Designing a minibinder against TsaE

The target is the tRNA threonylcarbamoyladenosine biosynthesis protein TsaE from Desulfobulbaceae.

Target sequence: MILSPGSAAETARLGRRLGALCRPGDVLLLAGDLGAGKTTLAGWIARGLGVPDQYHITSPSFALLHEYPGRVPFYHMDCYRLAGEEDVEAAGLTEYMEGSGVCAIEWPGRLGSLRPSDCLEIRLEAAGGEARRITLTAHGRSWQERLRQLAAGGSGPSPVQGG

Starting binder sequence: MDTEEEREKRRRLWRRIRELLREFFRRFPEPHEIRVRVDGKWYTIRFENIGLEMDIDEYNKMSKKEQSELLEKIIEKLEELLKEQ

A model of the two together, with the target as the first chain:
């Protein structure tokens, strides 16, 4: 599913809707270049999951993992500074992907074979100014129906029609 | 060489650190900072967003033995801080 939010406000609404749809055990893979807005989107997902406003959602590139309270624990990971899956495992991050919280993982290419087979991939690309191209890919079954619900909910960017 | 046993040790040390951070923030929810000295070099570690902030690039440059020693010293410091309260 491809969405084209034209403003930061539209991207924020998408993030909050994704967070509201999250369930215990979900893994969200946040892909995109530096400056694409991965951390900002993770923050809006955290709000949709019920993380209180007092928690400032920041890049965990130096901490590898930040934990926040929400409907379930929200785990925000950044694998940018890890070389590959052995380092991810040695940093003790695998158990969070397998647990009952919600994981948002930036730079998921570093996961290698640790990548969950059932997850939501969110790819962000800048499209000029505040505009973004956001590609949502359901891996496995958990997100297939939820993406249909997201598309049918109608408050996000307009769907692309064949005519 | 990095063996499975050495990786498992670092996993346990990181798990222990995160357990201590949860206990620390449960008791003391304001931001904190500690300094740890390893091989004559100072590392500043900040406790924000229920996470441990440190220079991961510097950590990655350490040998695996040095990484474990740093994590052990962080654990010792966190345990000391919890006992003082």
């Amino acid at each position: 599913m491809i969405l084209s939010p034209g403003s930061a406000a539209e991207t924020a609404r998408l993030g909050r809707r994704l967070g509201a749809l999250c369930r215990p055990g979900d893994v969200l893979l946040l892909a995109g270049d530096l400056g694409a807005g991965k951390t900002t989107l993770a923050g809006w997902i955290a709000r949709g999951l019920g993380v209180p406003d007092q928690y400032h959602i920041t890049s965990p590139s130096f901490a590898l993992l930040h934990e926040y309270p929400g409907r379930v624990p929200f785990y925000h990971m950044d694998c940018y500074r890890l070389a590959g899956e052995e380092d991810v495992e040695a940093a003790g991050l695998t158990e969070y992907m397998e647990g009952s919280g919600v994981c948002a993982i930036e730079w998921p290419g570093r996961l290698g074979s640790l990548r969950p087979s059932d997850c939501l991939e969110i790819r962000l690309e800048a499209a000029g100014g505040e505009a973004r191209r956001i590609t949502l890919t359901a891996h496995g079954r958990s997100w297939q129906e939820r993406l249909r619900q997201l598309a049918a909910g109608g408050s996000g960017p307009s769907p692309v029609q064949g005519g | 060489m990095d063996t499975e046993e050495e990786r498992e040790k670092r996993r346990r040390l990181w798990r222990r650190i995160r357990e201590l951070l949860r206990e620390f923030f449960r008791r003391f929810p304001e931001p904190h900072e500690i300094r740890v000295r390893v091989d004559g070099k100072w590392y500043t570690i900040r406790f924000e967003n229920i996470g441990l902030e440190m220079d991961i690039d510097e950590y990655n440059k350490m040998s695996k033995k040095e990484q474990s020693e740093l994590l052990e010293k962080i654990i010792e410091k966190l345990e000391e801080l919890l006992k003082e309260q």

All the structures and binding outcomes that follow are computed predictions, and none has been measured.

Mutant 1. We begin with two replacements in the binder, R18K and I50Q. R18, on the first helix, lies against target L65 and Y96 and hydrogen-bonds to the backbone of target A91. I50, in a loop, rests on target E67 and pairs with its backbone. The predicted effect is negative, so the starting design remains the running best. The mutant has no reliable placement on the target; perhaps disturbing both sites together is too much.

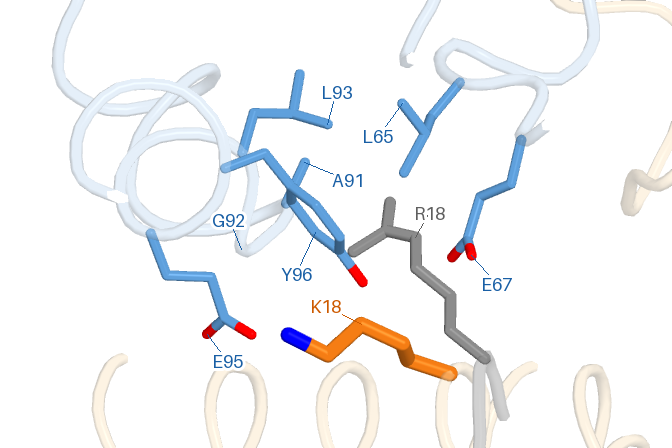
R18K, overlaid on the earlier pose near target L65, A91 and Y96, with the old side chain gray, the new one orange and target residues blue. These views use one predicted model apiece and draw its polar contacts as dashes; only those that persist from model to model count as bonds in the text.

Mutant 2. Next come L52M, on the third strand, and K64Y, on the third helix. L52 only grazes target F62 and A63, and K64 grazes target D87. This mutant ranks lower. M52 stays just as peripheral, and Y64 brushes target A90. Elsewhere the first helix trades contacts, with binder R22 losing its hydrogen bond to target Y96, but the contacts offer no clear cause.

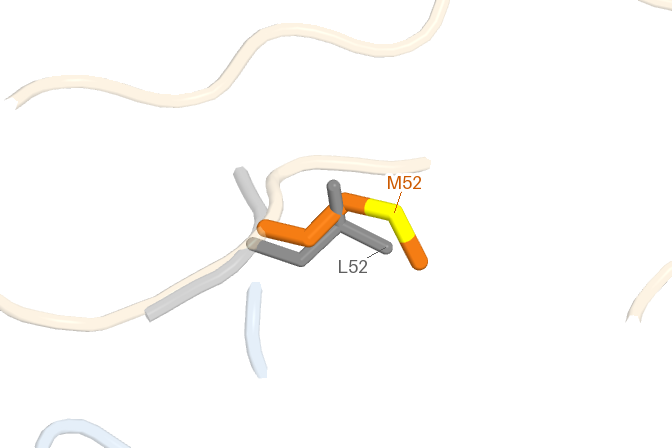
L52M, with no target residue near enough to be drawn.

Mutant 3. Now we combine R18K and I50Q with E53Q. Besides the contacts of R18 and I50, this touches the third strand, where E53 hydrogen-bonds to target H66. Predicted binding is much weaker, and no dependable pose emerges. Only E53Q separates this from mutant 1, so swapping that carboxylate for a neutral amide appears costly in this background.

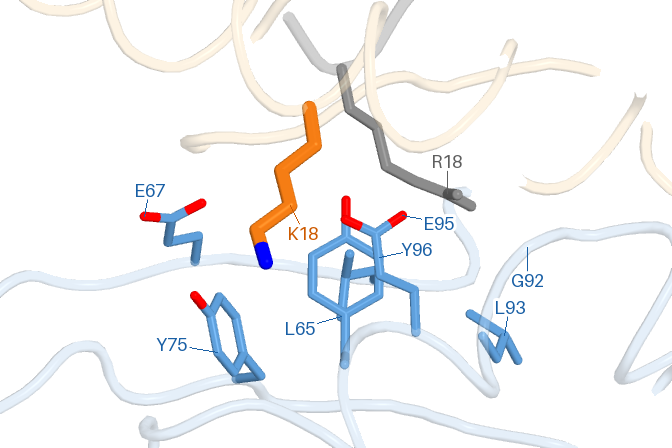
R18K among target L65, E67, E95 and Y96.

Mutant 4. Here we make N49I and D57R. The loop residue N49 hydrogen-bonds to target T58 and leans on target H66 and Y68, while D57, on the second helix, forms a salt bridge with target R81. Predicted affinity decreases sharply, and the binder's position becomes uncertain. Isoleucine cannot make a side-chain hydrogen bond, and arginine would put a positive charge opposite R81. Either could be responsible.

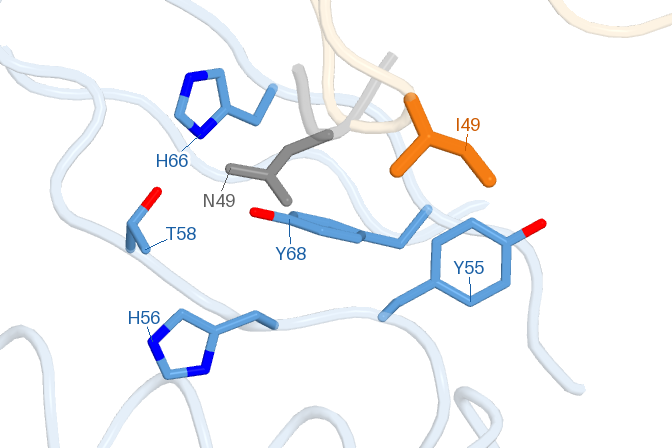
N49I, overlaid on the earlier pose beside target T58, H66 and Y68.

Mutant 5. Take R22F, N49M and D57K together. R22, on the first helix, has a salt bridge to target E67 and a hydrogen bond to target Y96; N49 bonds to target T58, and D57 pairs with target R81. The combination is predicted to be strongly deleterious. There is no trustworthy complex to inspect, but it again removes the amide at 49 and reverses the charge at 57, suggesting a cause shared with mutant 4.

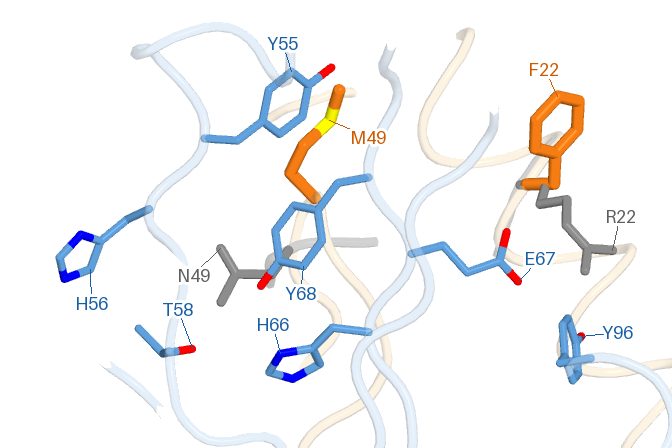
N49M and R22F, overlaid on the earlier pose near target T58, H66, E67 and Y96.

Mutant 6. The replacements are R18Y, R22Y and D55I. Both arginines reach target Y96, with R22 also pairing with target E67, while the loop residue D55 just skims target F62. The mutant ranks far lower and finds no convincing pose. Two flexible cations have become rigid rings, which plausibly suit this acidic part of the target poorly, though D55I may contribute.

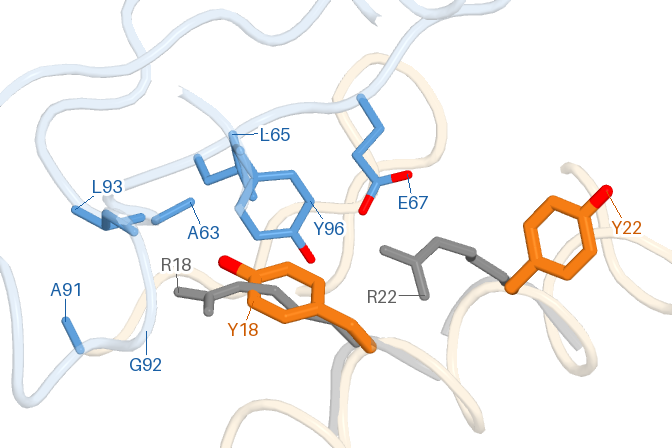
R18Y and R22Y, overlaid on the earlier pose near target L65, E67 and Y96.

Mutant 7. We turn to E48S, I50V and L52E. E48, on the second strand, has no lasting target contact, I50 sits against target E67, and L52 is at the fringe of target F62 and A63. Predicted binding is weaker, with no secure placement. A new charge at 52 might unsettle the strand, but we cannot separate the three changes.

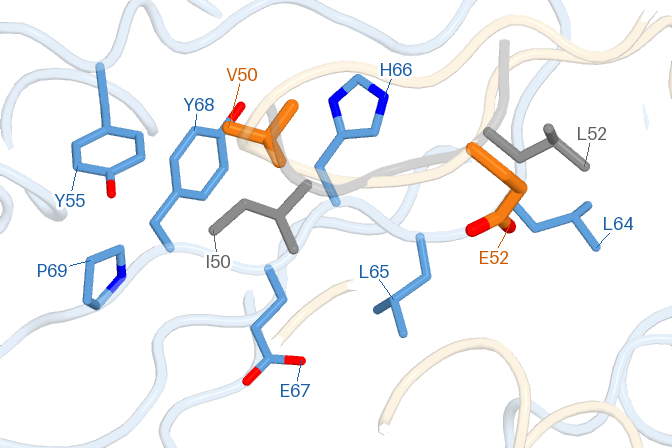
I50V and L52E beside target L65, H66, E67 and Y68.

Mutant 8. Consider R22L, D55M and K64R. R22 engages target E67 and Y96, whereas D55 and K64 only brush target F62 and D87, respectively. The predicted effect is negative, and the model cannot settle on a pose. Leucine offers neither charge nor hydrogen bonds, which makes position 22 a reasonable suspect, although it has never been changed alone.

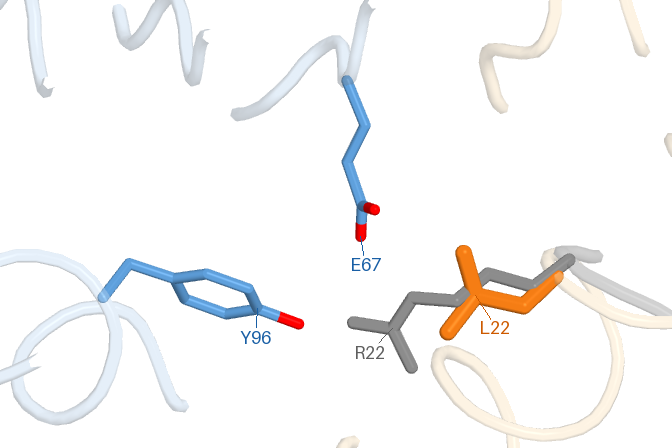
R22L, overlaid on the earlier pose next to target E67 and Y96.

Mutant 9. Now we try R7K, R18M and I50L. R7, early in the first helix, rests against target E86 and A90; R18 touches target L65, A91 and Y96; and I50 meets target E67. Predicted affinity decreases greatly, and the pose is unreliable. Methionine keeps a long chain at 18 but gives up the positive charge, which may be part of the problem. The starting design is still the running best.

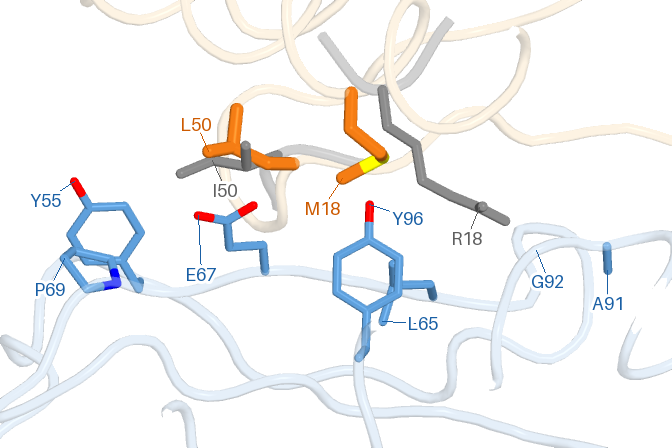
R18M and I50L near target L65, E67, A91 and Y96.

Mutant 10. This one carries I50Q, G51A and N60L. I50 pairs with the backbone of target E67, G51 on the third strand hardly reaches target L65 and H66, and N60 on the second helix hydrogen-bonds to the backbone of target R81. The predicted effect is positive, and all three enter the running best. Q50 now lies against target Y55, A51 against H66, and L60 against D87. Binder W14 and Y59 also gain hydrogen bonds to the backbone of target A90, while R22 loses its bond to target Y96. A snugger overall fit may explain the gain, and I50Q is evidently acceptable in this company.

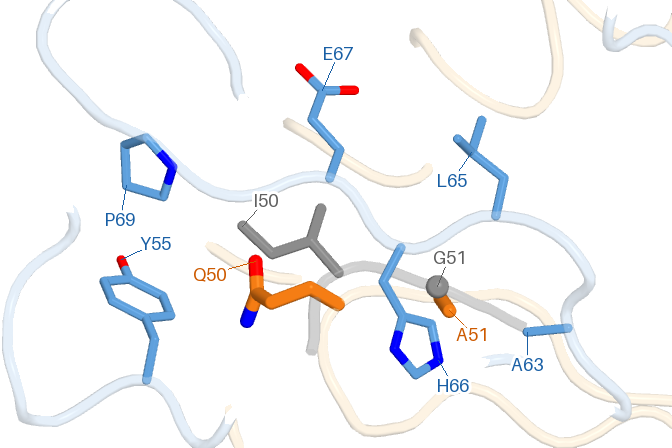
I50Q and G51A beside target Y55, H66 and E67.

Mutant 11. To that we add M1G, R18K and K64Y. M1 has no persistent target contact. R18 lies on target L65 and Y96 and bonds to the backbone of target A91 and G92, and K64 now has a salt bridge with target E86. Predicted affinity increases, making this the running best. K18 keeps the contact with Y96, Y64 leaves the interface, and G1 grazes E86. Binder R22 gains a hydrogen bond to target Y75, and Q50 pairs with the backbone of target E67, which may outweigh the losses. R18K and K64Y both appeared in lower-ranked mutants, so context seems to matter.

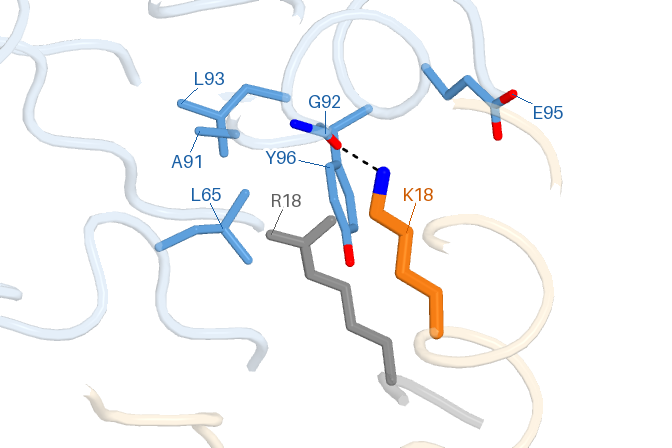
R18K near target L65, G92, E95 and Y96.

Mutant 12. Next are R10E and E53V. R10, on the first helix, forms a salt bridge with target E89 and touches target A90, while E53 now rests on target A63. Predicted binding is far weaker. E10 puts a negative charge near E89, and V53 shifts toward target F62. Repulsion is a likely contributor, though mutant 3 suggests that losing E53 can also hurt.

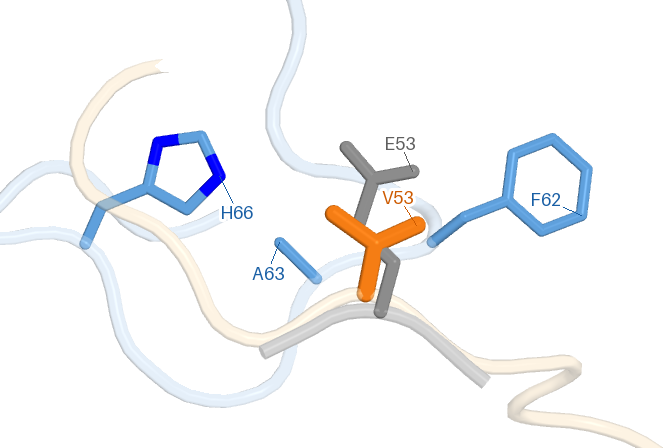
E53V beside target F62, A63 and H66.

Mutant 13. We make R7K, N49Q and Y59L. R7 leans on target E89, and N49 now only skims target H66. Y59, on the second helix, covers target A90 and hydrogen-bonds to its backbone. The mutant ranks much lower. K7 still meets E89 and Q49 grazes target E67, but L59 scarcely reaches A90, and binder Q50 loses its hold on target Y55 and the E67 backbone. Loosening at these two separate sites probably explains the drop.

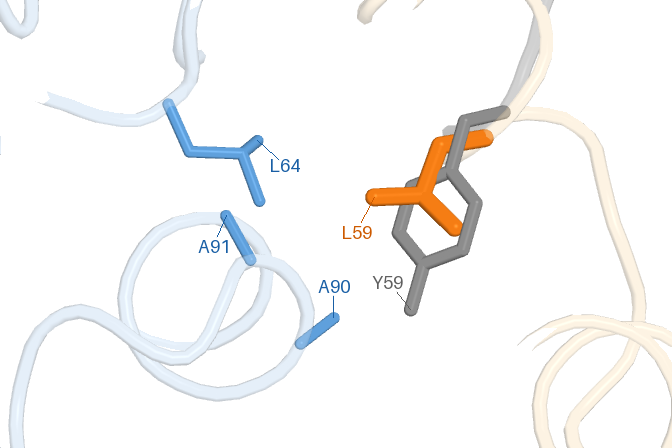
Y59L near target L64, A90 and A91.

Mutant 14. Here K18R and A51G restore starting residues, alongside L60I. K18 touches target Y96, A51 touches target H66, and L60 touches target D87. The set is predicted to be neutral, and the running best stays. R18 keeps Y96 and adds a salt bridge to target E95, G51 largely lets go of H66, and I60 still meets D87. Binder W14 and M54 also gain contacts, with target L64 and F62. Either these swaps matter little or their effects cancel.

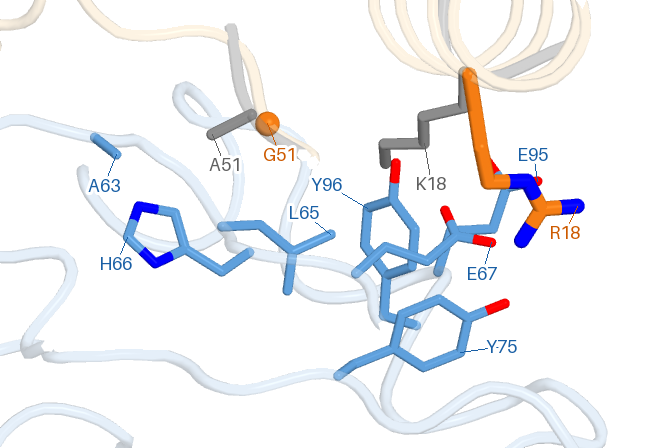
K18R and A51G near target H66, E95 and Y96.

Mutant 15. Now come R7K, Q50E and E53G. R7 contacts target E89, Q50 lies against target Y55 and E67 and pairs with the E67 backbone, and E53 contacts target A63. The predicted effect is strongly negative. K7 keeps its contact, but E50 and G53 are left at the margin. A carboxylate at 50 may be repelled by E67, and glycine may leave the strand too flexible.

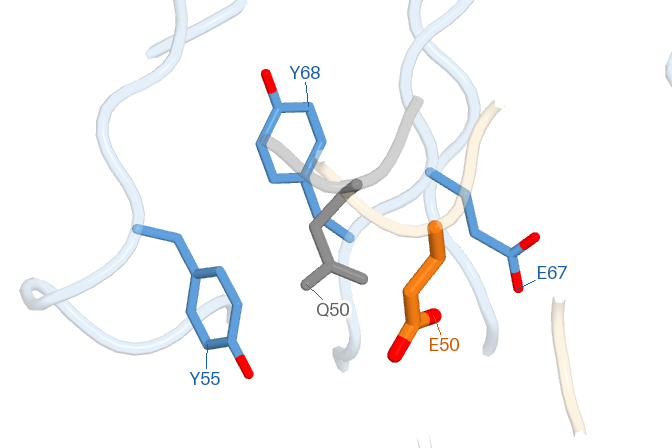
Q50E beside target Y55, E67 and Y68.

Mutant 16. Take L52Q, E53D and L60Y. L52 grazes target A63, E53 rests against it, and L60 meets target D87. Predicted affinity decreases steeply, and no credible pose remains. Aspartate retains the charge at 53, so charge alone may not suffice there, although a polar residue at 52 or a bulky ring at 60 could equally be at fault.

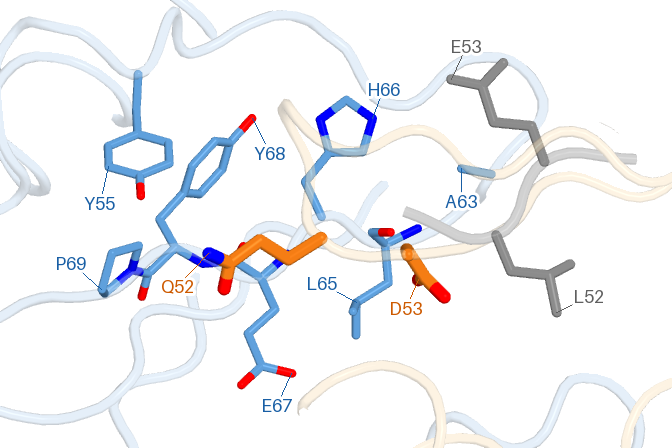
E53D and L52Q, overlaid on the earlier pose near target A63, L65 and H66.

Mutant 17. The replacements are K18H, Y59F and Q67R. K18 touches target Y96, Y59 bonds to the backbone of target A90, and Q67, on the third helix, just reaches A90. They are predicted to be highly deleterious. Yet H18 hydrogen-bonds to target E67 and Y96, and F59 and R67 both lie against A90. These contacts may not make up for losing the tyrosine hydroxyl's bond and the full positive charge at 18.

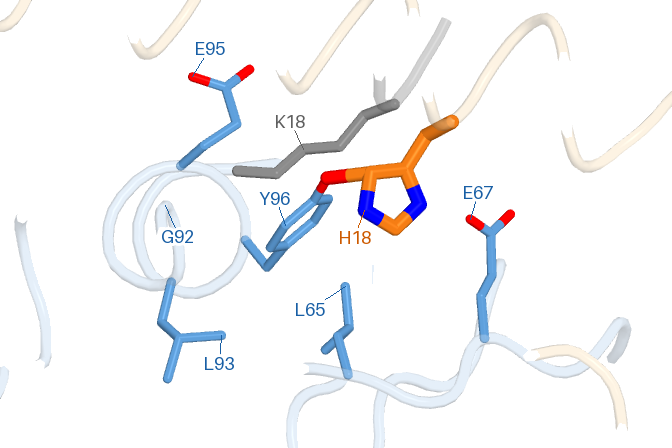
K18H among target L65, E67, E95 and Y96.

Mutant 18. We try E6L and L52M. E6, on the first helix, makes no regular target contact, and L52 only brushes target A63. Predicted binding is stronger, and both join the running best. Neither new side chain gains a contact. Binder K18 acquires a hydrogen bond to the backbone of target E95, while R22 loses its salt bridge to target E67, and R7 and I56 loosen against target E89 and R81. Removing an acid from a helix facing an acidic surface might help, but the contacts do not explain the result.

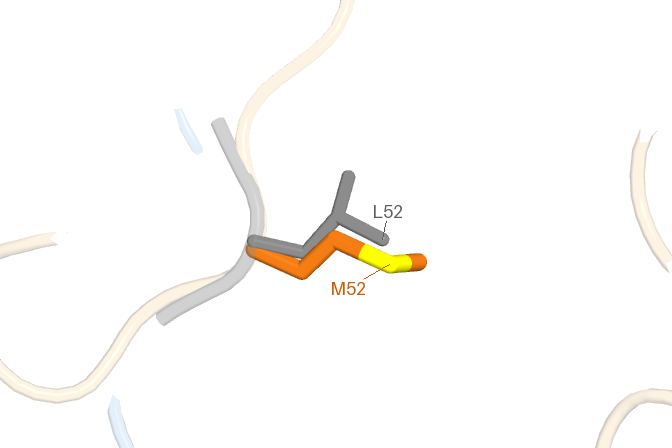
L52M, shown without target residues because none lies close enough.

Mutant 18 is the best design overall. It carries M1G, E6L, R18K, I50Q, G51A, L52M, N60L and K64Y, ranks far higher than the start, and has a confidently predicted interface.

Final binder sequence: GDTEELREKRRRLWRRIKELLREFFRRFPEPHEIRVRVDGKWYTIRFENQAMEMDIDEYLKMSYKEQSELLEKIIEKLEELLKEQ

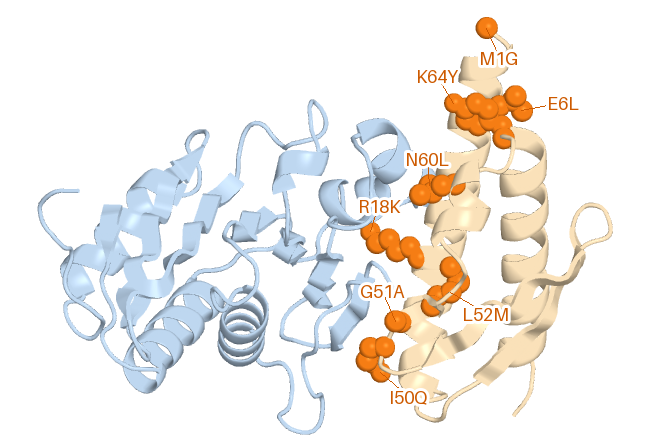
The whole final complex, with the target pale blue, the binder pale orange and the side chains that differ from the start as orange spheres.

So what does this target want? The predictions favor a positively charged first helix facing its acidic residues. Binder R7 pairs with target E89, R11 with E95 and E98, and R15 with E95, while lysine or arginine at 18 meets target Y96. They also favor aromatic side chains that can donate a hydrogen bond, with binder W14 and Y59 both reaching the backbone of target A90.

Along the target's strand and nearby loops, the favored binder has a neutral Q50 pairing with the E67 backbone, a small residue at 51 beside H66, and glutamate at 53 against A63. Binder F25 also rests on target E67. On the second helix, I56 meets target L64, D57 pairs with target R81, and leucine or isoleucine at 60 lies against target D87.

The predictions argue against acids at binder positions 10 and 50, positive charge at 57, losing the charge at 18 and losing the hydroxyl at 59. Every mutant that replaces R7, R22, N49 or E53 also ranks lower. Since the replacements come in groups, and several fare differently in different company, these preferences apply most safely to combinations.